Target, interleukin-20 (isoform X2, from Amniota): MESQANDQNIDFRVLRNAGSLQDTEPSDRCCLLRHLLGLYLDRVFRNYQTSDHHTLRKISSLANSFLTIKKDLQLCHTYTTCHCGEEATEKYRQILSHFEQLEPQAAAVKVLGELDILLRWMKETEQG

Starting nanobody, numbered sequentially along the chain: QVQLVESGGGLVQPGGSLRLSCAASRSGGFIYTMGWYRQAPGKERESVASHRPDGSTNYADSVKGRFTISRDNAKNTVYLQMNSLKPEDTAVYYCTTTRLLTREESWGQGTQVTVSS

Here is the predicted structure of the unmutated complex.
Amino acid sequence: MESQANDQNIDFRVLRNAGSLQDTEPSDRCCLLRHLLGLYLDRVFRNYQTSDHHTLRKISSLANSFLTIKKDLQLCHTYTTCHCGEEATEKYRQILSHFEQLEPQAAAVKVLGELDILLRWMKETEQG
Amino acid sequence: QVQLVESGGGLVQPGGSLRLSCAASRSGGFIYTMGWYRQAPGKERESVASHRPDGSTNYADSVKGRFTISRDNAKNTVYLQMNSLKPEDTAVYYCTTTRLLTREESWGQGTQVTVSS
């Protein structure tokens, strides 16, 4: 019974509960991506604690990659191409609200476990 | 994929100038690097110039000081100002881009530059 309760709490989703990332209008995708990269850099990677050296090295590599992408994204959209419309702002606010319902380490673990959702969305955003 | 529209090629006398432009038309995603390659008859393609979003540039040694690459990030357009042209600059010039997230590379159809007396 306690295992099932933990499984249902583990099913609490941060990125998935904000609705489909794919439904975001193209002009809003830049804004949402910028915020999500910030969430990972400032809250997820920083708060994730493990004794597994392989995992720590992968996280450091991801953090470096995300920092570079975030910087380049800001440079690419500095004019009129990266607006924060109401839909993107609301989607991020919901994601942040769900994130903040959890203890920082637990939130970092959960959102890191959902990284494949972000990476798939990033790839699909540039495929179409 | 990203579609590239090149313009500005042509015939010019030695010592002359040309300005190439390349616009990356629509499609999803973000452009990371834009640049130019060239291929002369019987030679391998070579990198000429590249431009990153932060304004950093790279040039082939053979064109340094003569060619200037610039970019309008808002229009996803790259320009190549070619001054003091030499017969050795005769080639098909290709616009290239890489996407920011996937690093996928795209190429234009090319534009002919001919430097001849």

All structures and binding outcomes here are computed predictions, and none has been measured.

## Round 1: position 99

The variant with R to N at position 99, in CDR3, is predicted to underperform the starting binder, which remains the running best. R99 lies against target E126 and hydrogen-bonds to its backbone. Asparagine may be too short to do likewise, though the variant cannot be placed reliably.

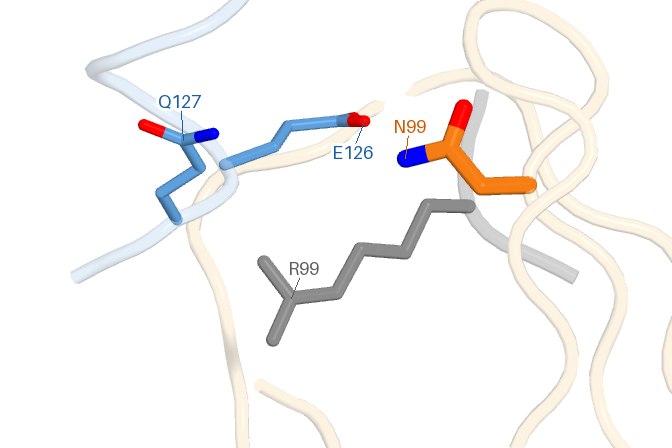
R to N at position 99, overlaid on the earlier pose near target E126 and Q127, with the old side chain gray, the new orange and target residues blue. The close-ups each come from a single predicted structure, whose polar contacts are dashed; the text counts only contacts that most of the models share.

## Round 2: position 100

Here is the call for L to K at position 100, in CDR3: predicted binding is down, and the edit is dropped. L100 rests on target D72 and L73, while its backbone hydrogen-bonds to target E126. Lysine leaves the pose uncertain, suggesting that this spot prefers a hydrophobic group despite the nearby acids.

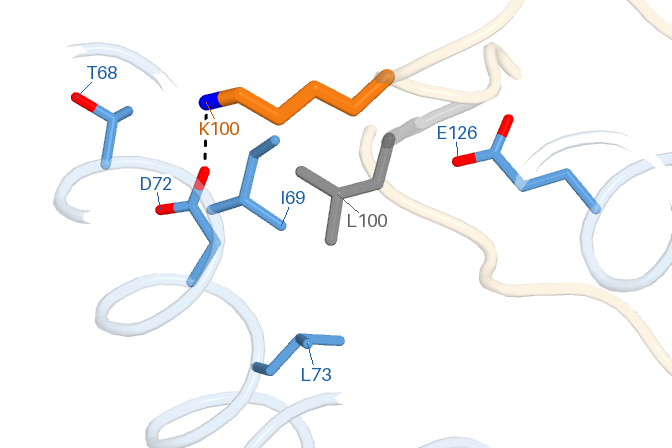
L to K at position 100, beside target D72, L73 and E126.

## Round 3: positions 28 and 99

G to N at position 28 and R to G at position 99, applied together, yield a tighter predicted binder, the new running best. In CDR1, N28 hydrogen-bonds to the backbone of target T125, which glycine only grazed. G99 gives up arginine's hold on target E126.

The pose shifts: binder L100 reaches target C76, and binder E104 forms a salt bridge with target K123, while binder G29 and F30 lose backbone hydrogen bonds. Neither edit can be credited alone.

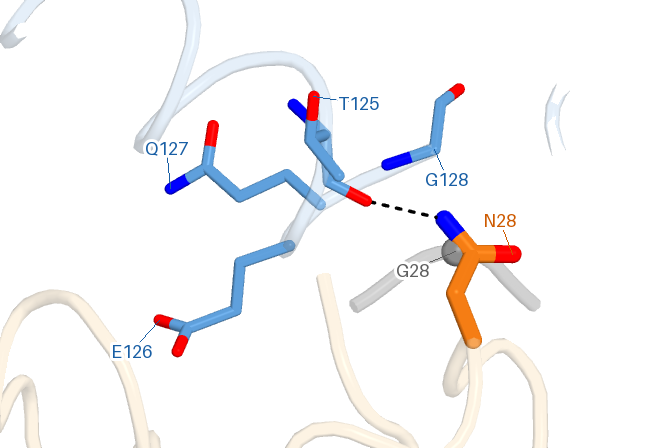
G to N at position 28, beside target T125 through G128.

## Round 4: position 27

It is S to T at position 27, in CDR1, that is being evaluated, and the result is a tighter predicted binder that becomes the running best. Serine has no steady contact, threonine only brushes target E126 through G128, and binder P53 slips off target C76. These contacts do not explain the gain.

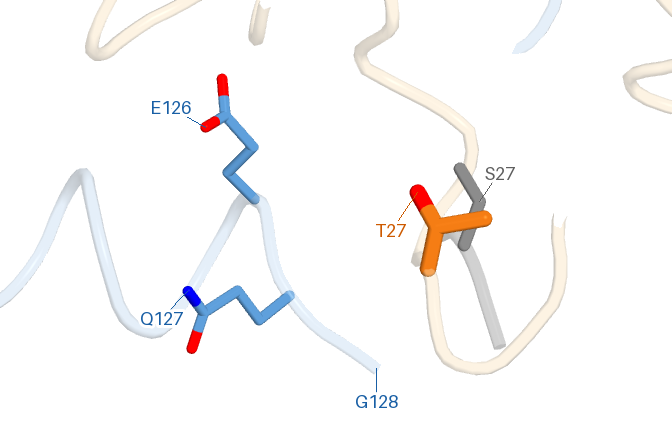
S to T at position 27, near target E126, Q127 and G128.

## Round 5: position 101

The variant with L to P at position 101, in CDR3, is predicted to underperform the running best by far and is discarded. L101 sits among target L33, L73 and M122, and its backbone hydrogen-bonds to target E126. Proline has less hydrophobic reach and no backbone NH, which may be why no dependable pose emerges.

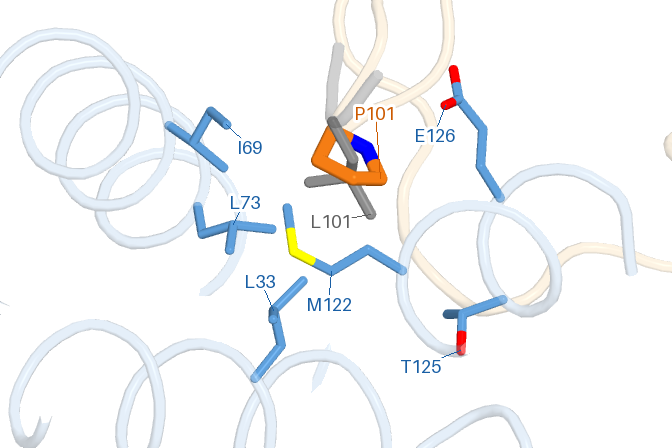
L to P at position 101, among target L33, L73, M122 and E126.

## Round 6: positions 27, 28, 29 and 54

Here is the call for T to S at position 27, N to G at 28, G to S at 29 and D to S at 54: predicted binding is sharply down, and none is kept. In the running best, N28 hydrogen-bonds to target T78 and the backbone of T125 through Q127, while the other edited residues make only glancing contact. The variant has no trustworthy pose, and the cause cannot be singled out.

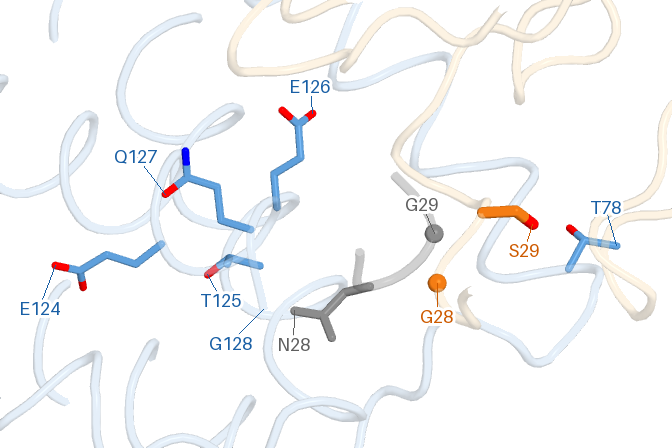
N to G at position 28 and G to S at 29, near target T78 and E124 through G128.

## Round 7: positions 30 and 53

F to Y at position 30 and P to V at position 53 yield a tighter predicted binder, and both carry forward. In CDR1, Y30 keeps phenylalanine's contacts with target L73, T78, T125 and E126 but loses C30. In CDR2, V53 extends proline's contact with target L75 to D72 and C76. A better fit against that helix is a plausible, though unisolated, reason.

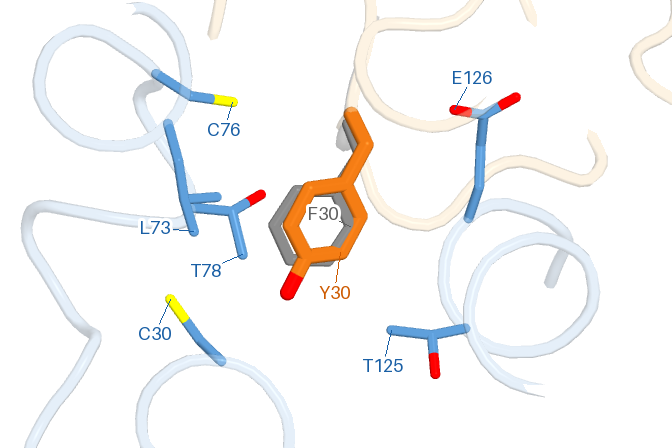
F to Y at position 30, among target C30, L73, T78, T125 and E126.

## Round 8: position 28

It is N to G at position 28 that is being evaluated, and the variant is predicted to bind about as tightly as the running best, which stays. Glycine loses the hydrogen bonds to target T78, T125 and Q127 but keeps the backbone pairing with E126. The asparagine side chain thus seems dispensable here, which shifts suspicion in round 6 toward the other edits.

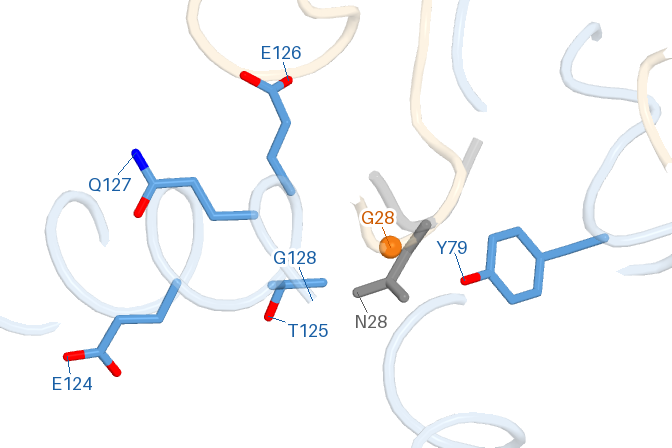
N to G at position 28, beside target E124 through G128.

## Round 9: positions 29 and 53

The variant with G to V at position 29 and V to L at position 53 is predicted to fall far below the running best and is set aside. V29 only skims target C76, as glycine did. L53 retains target L75 but loses D72 and C76, and binder Y30 comes off target L73. Extra bulk at either site may disturb how the loops settle.

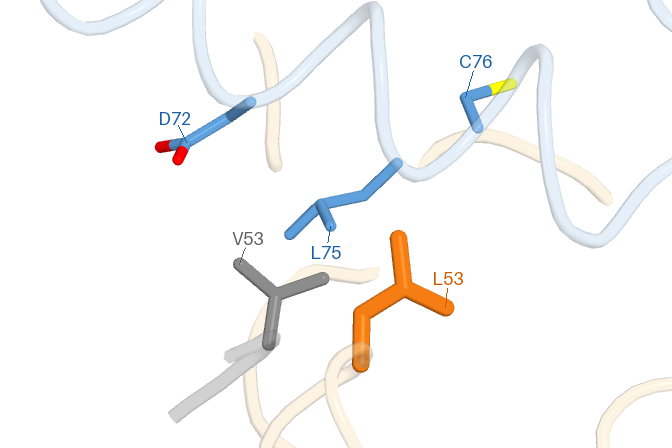
V to L at position 53, beside target D72, L75 and C76.

## Round 10: positions 32 and 99

Here is the call for Y to F at position 32 and G to R at position 99: predicted binding is down, so neither stays. F32 rests on target D72 just as tyrosine does. R99 regains its hydrogen bond to the target E126 backbone, but binder L101 loses target T125, and the salt bridge from binder E104 to target K123 breaks. As in round 3, arginine seems to compete with other CDR3 contacts, although the missing hydroxyl at 32 could also matter.

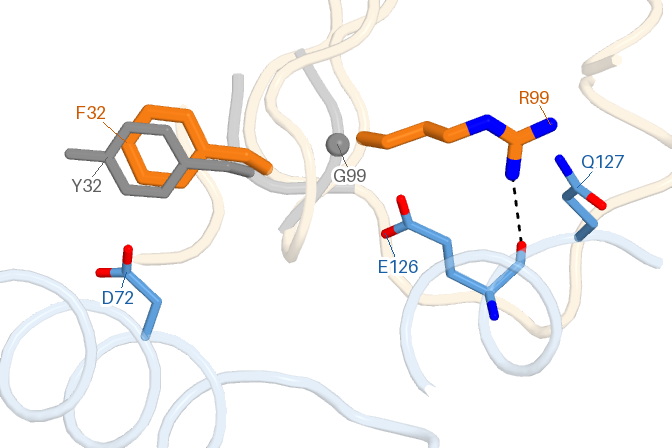
G to R at position 99 and Y to F at 32, with target D72, E126 and Q127.

## Round 11: positions 29 and 103

G to R at position 29 and R to I at position 103 yield a much looser predicted binder, which is not kept. G29 lies lightly against target C76 and T78, and R103, in CDR3, forms a salt bridge with target D72. The variant's placement is unresolved, but isoleucine cannot pair with that acid, and arginine may crowd CDR1.

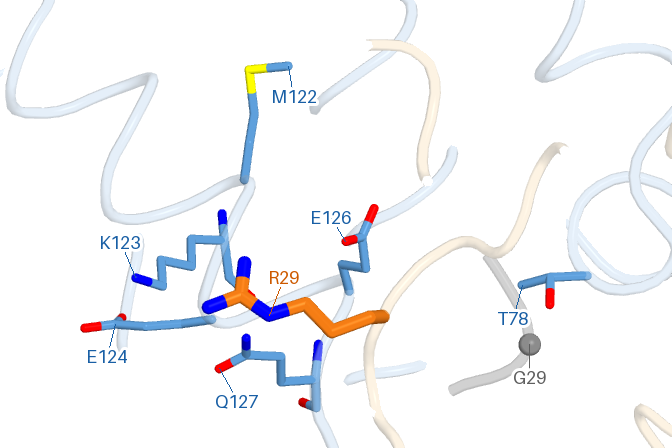
G to R at position 29, overlaid on the earlier pose near target T78, E124 and E126.

## Round 12: positions 100 and 102

It is L to A at position 100 with T to R at position 102 that is being evaluated, and the predicted binder is far looser, so the running best stands. L100 covers target D72, L73 and C76, while T102 hydrogen-bonds to target E126 through both side chain and backbone. No convincing pose results. Alanine probably covers too little, and arginine may fit poorly beside the positive target K123.

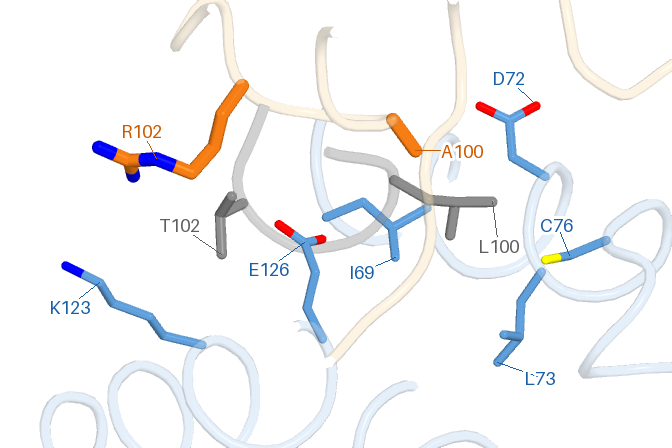
L to A at position 100 and T to R at 102, overlaid on the earlier pose near target D72, L73, K123 and E126.

## Round 13: positions 29 and 103

The variant with G to L at position 29 and R to T at position 103 is predicted to trail the running best badly and is dropped. Its pose is undetermined. Threonine is polar but lacks the charge for a salt bridge with target D72, and leucine adds bulk where glycine barely met the target. Either could be responsible.

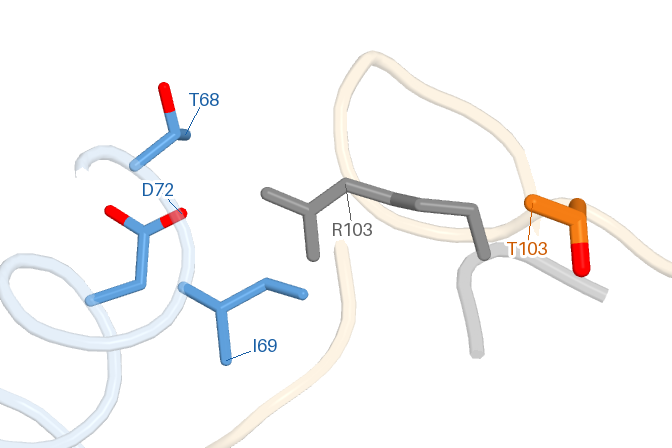
R to T at position 103, overlaid on the earlier pose near target T68, I69 and D72.

## Round 14: positions 26, 33, 98 and 105

Here is the call for R to H at position 26, T to A at 33, T to I at 98 and E to R at 105: predicted binding is up, and all enter the running best. H26, like arginine, only grazes the target's C-terminal end, and the other sites make no steady contact before or after. Elsewhere, binder V2 meets target Q127, and binder N28 adds a hydrogen bond to the target E126 backbone. The effect may be indirect, through loop shape.

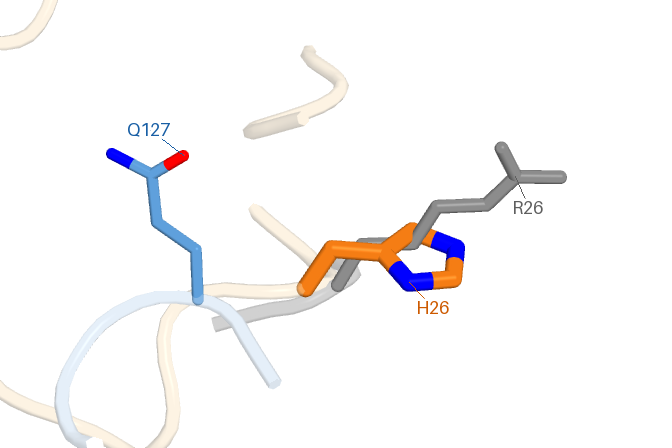
R to H at position 26, near target Q127.

## Round 15: positions 54, 99, 101 and 104

D to E at position 54, G to S at 99, L to F at 101 and E to S at 104 yield a far looser predicted binder, and none carries forward. E54 still only brushes target L75, and S99 gains a hydrogen bond to target E126. F101 picks up target I69 but loses L73 and T125. S104 forfeits the salt bridge to target K123 and the hydrogen bond to Q127, and binder N28 loses its bonds to E126. These losses plausibly outweigh the additions.

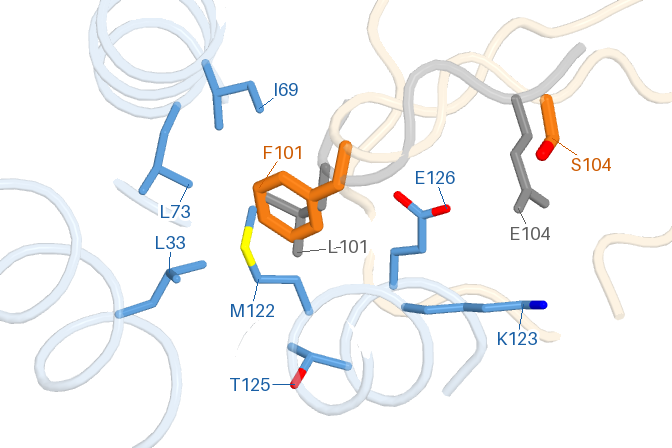
L to F at position 101 and E to S at 104, near target L33, I69, L73 and K123.

## Round 16: positions 29, 99, 102 and 103

It is G to P at position 29, G to L at 99, T to R at 102 and R to M at 103 that are being evaluated, and the predicted binder is far looser and is discarded. The edits replace lightly touching glycines, the hydroxyl bonded to target E126 and the charge paired with target D72. Without a credible pose, their effects cannot be separated.

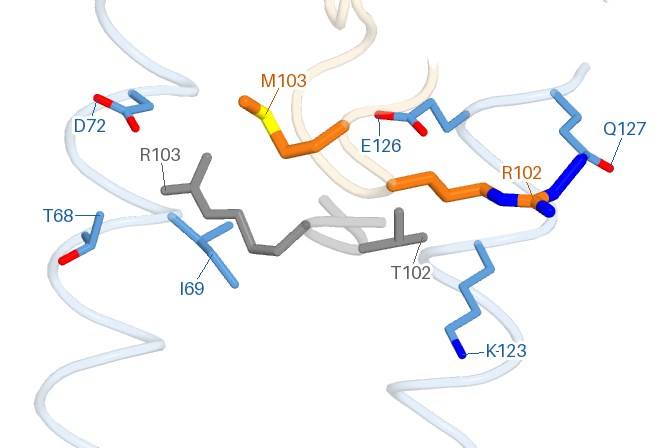
T to R at position 102 and R to M at 103, near target D72, K123 and E126.

## What the target wants

The overall best comes from round 14 and is predicted to bind far better than the start, with a confidently modelled interface: QVQLVESGGGLVQPGGSLRLSCAASHTNGYIYAMGWYRQAPGKERESVASHRVDGSTNYADSVKGRFTISRDNAKNTVYLQMNSLKPEDTAVYYCTTIGLLTRERSWGQGTQVTVSS

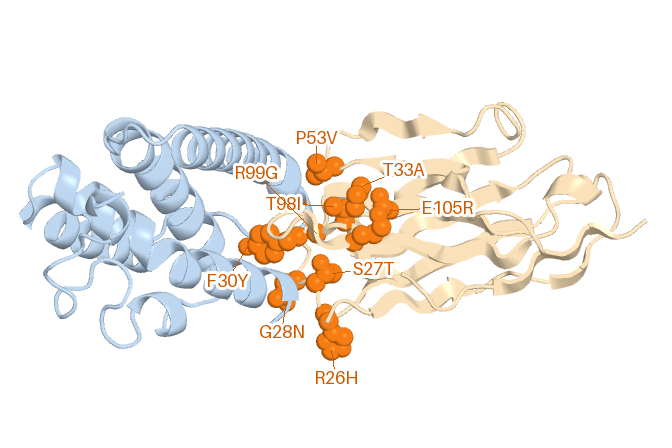
The final complex, with target pale blue, binder pale orange and side chains that differ from the start as orange spheres.

The predictions favor a CDR3 whose backbone at positions 100 to 102 hydrogen-bonds to target E126. They favor leucines at binder 100 and 101 against the hydrophobic patch of target L33, L73, C76 and M122, and a small hydroxyl side chain at 102 for E126. Complementary charges flank this core: binder R103 for target D72, and binder E104 for target K123.

Around it, the favored binder has aromatic rings at 30 and 32 and a compact valine at 53 against target D72, L75 and C76. Binder position 28 pairs with the target's E126 backbone and accepts asparagine or glycine.

The predictions argue against lysine at binder 100, proline at 101 and asparagine at 99. They also favor keeping glycine at 29 and 99, threonine at 102 and the charges at 103 and 104, although those residues were only replaced alongside other edits.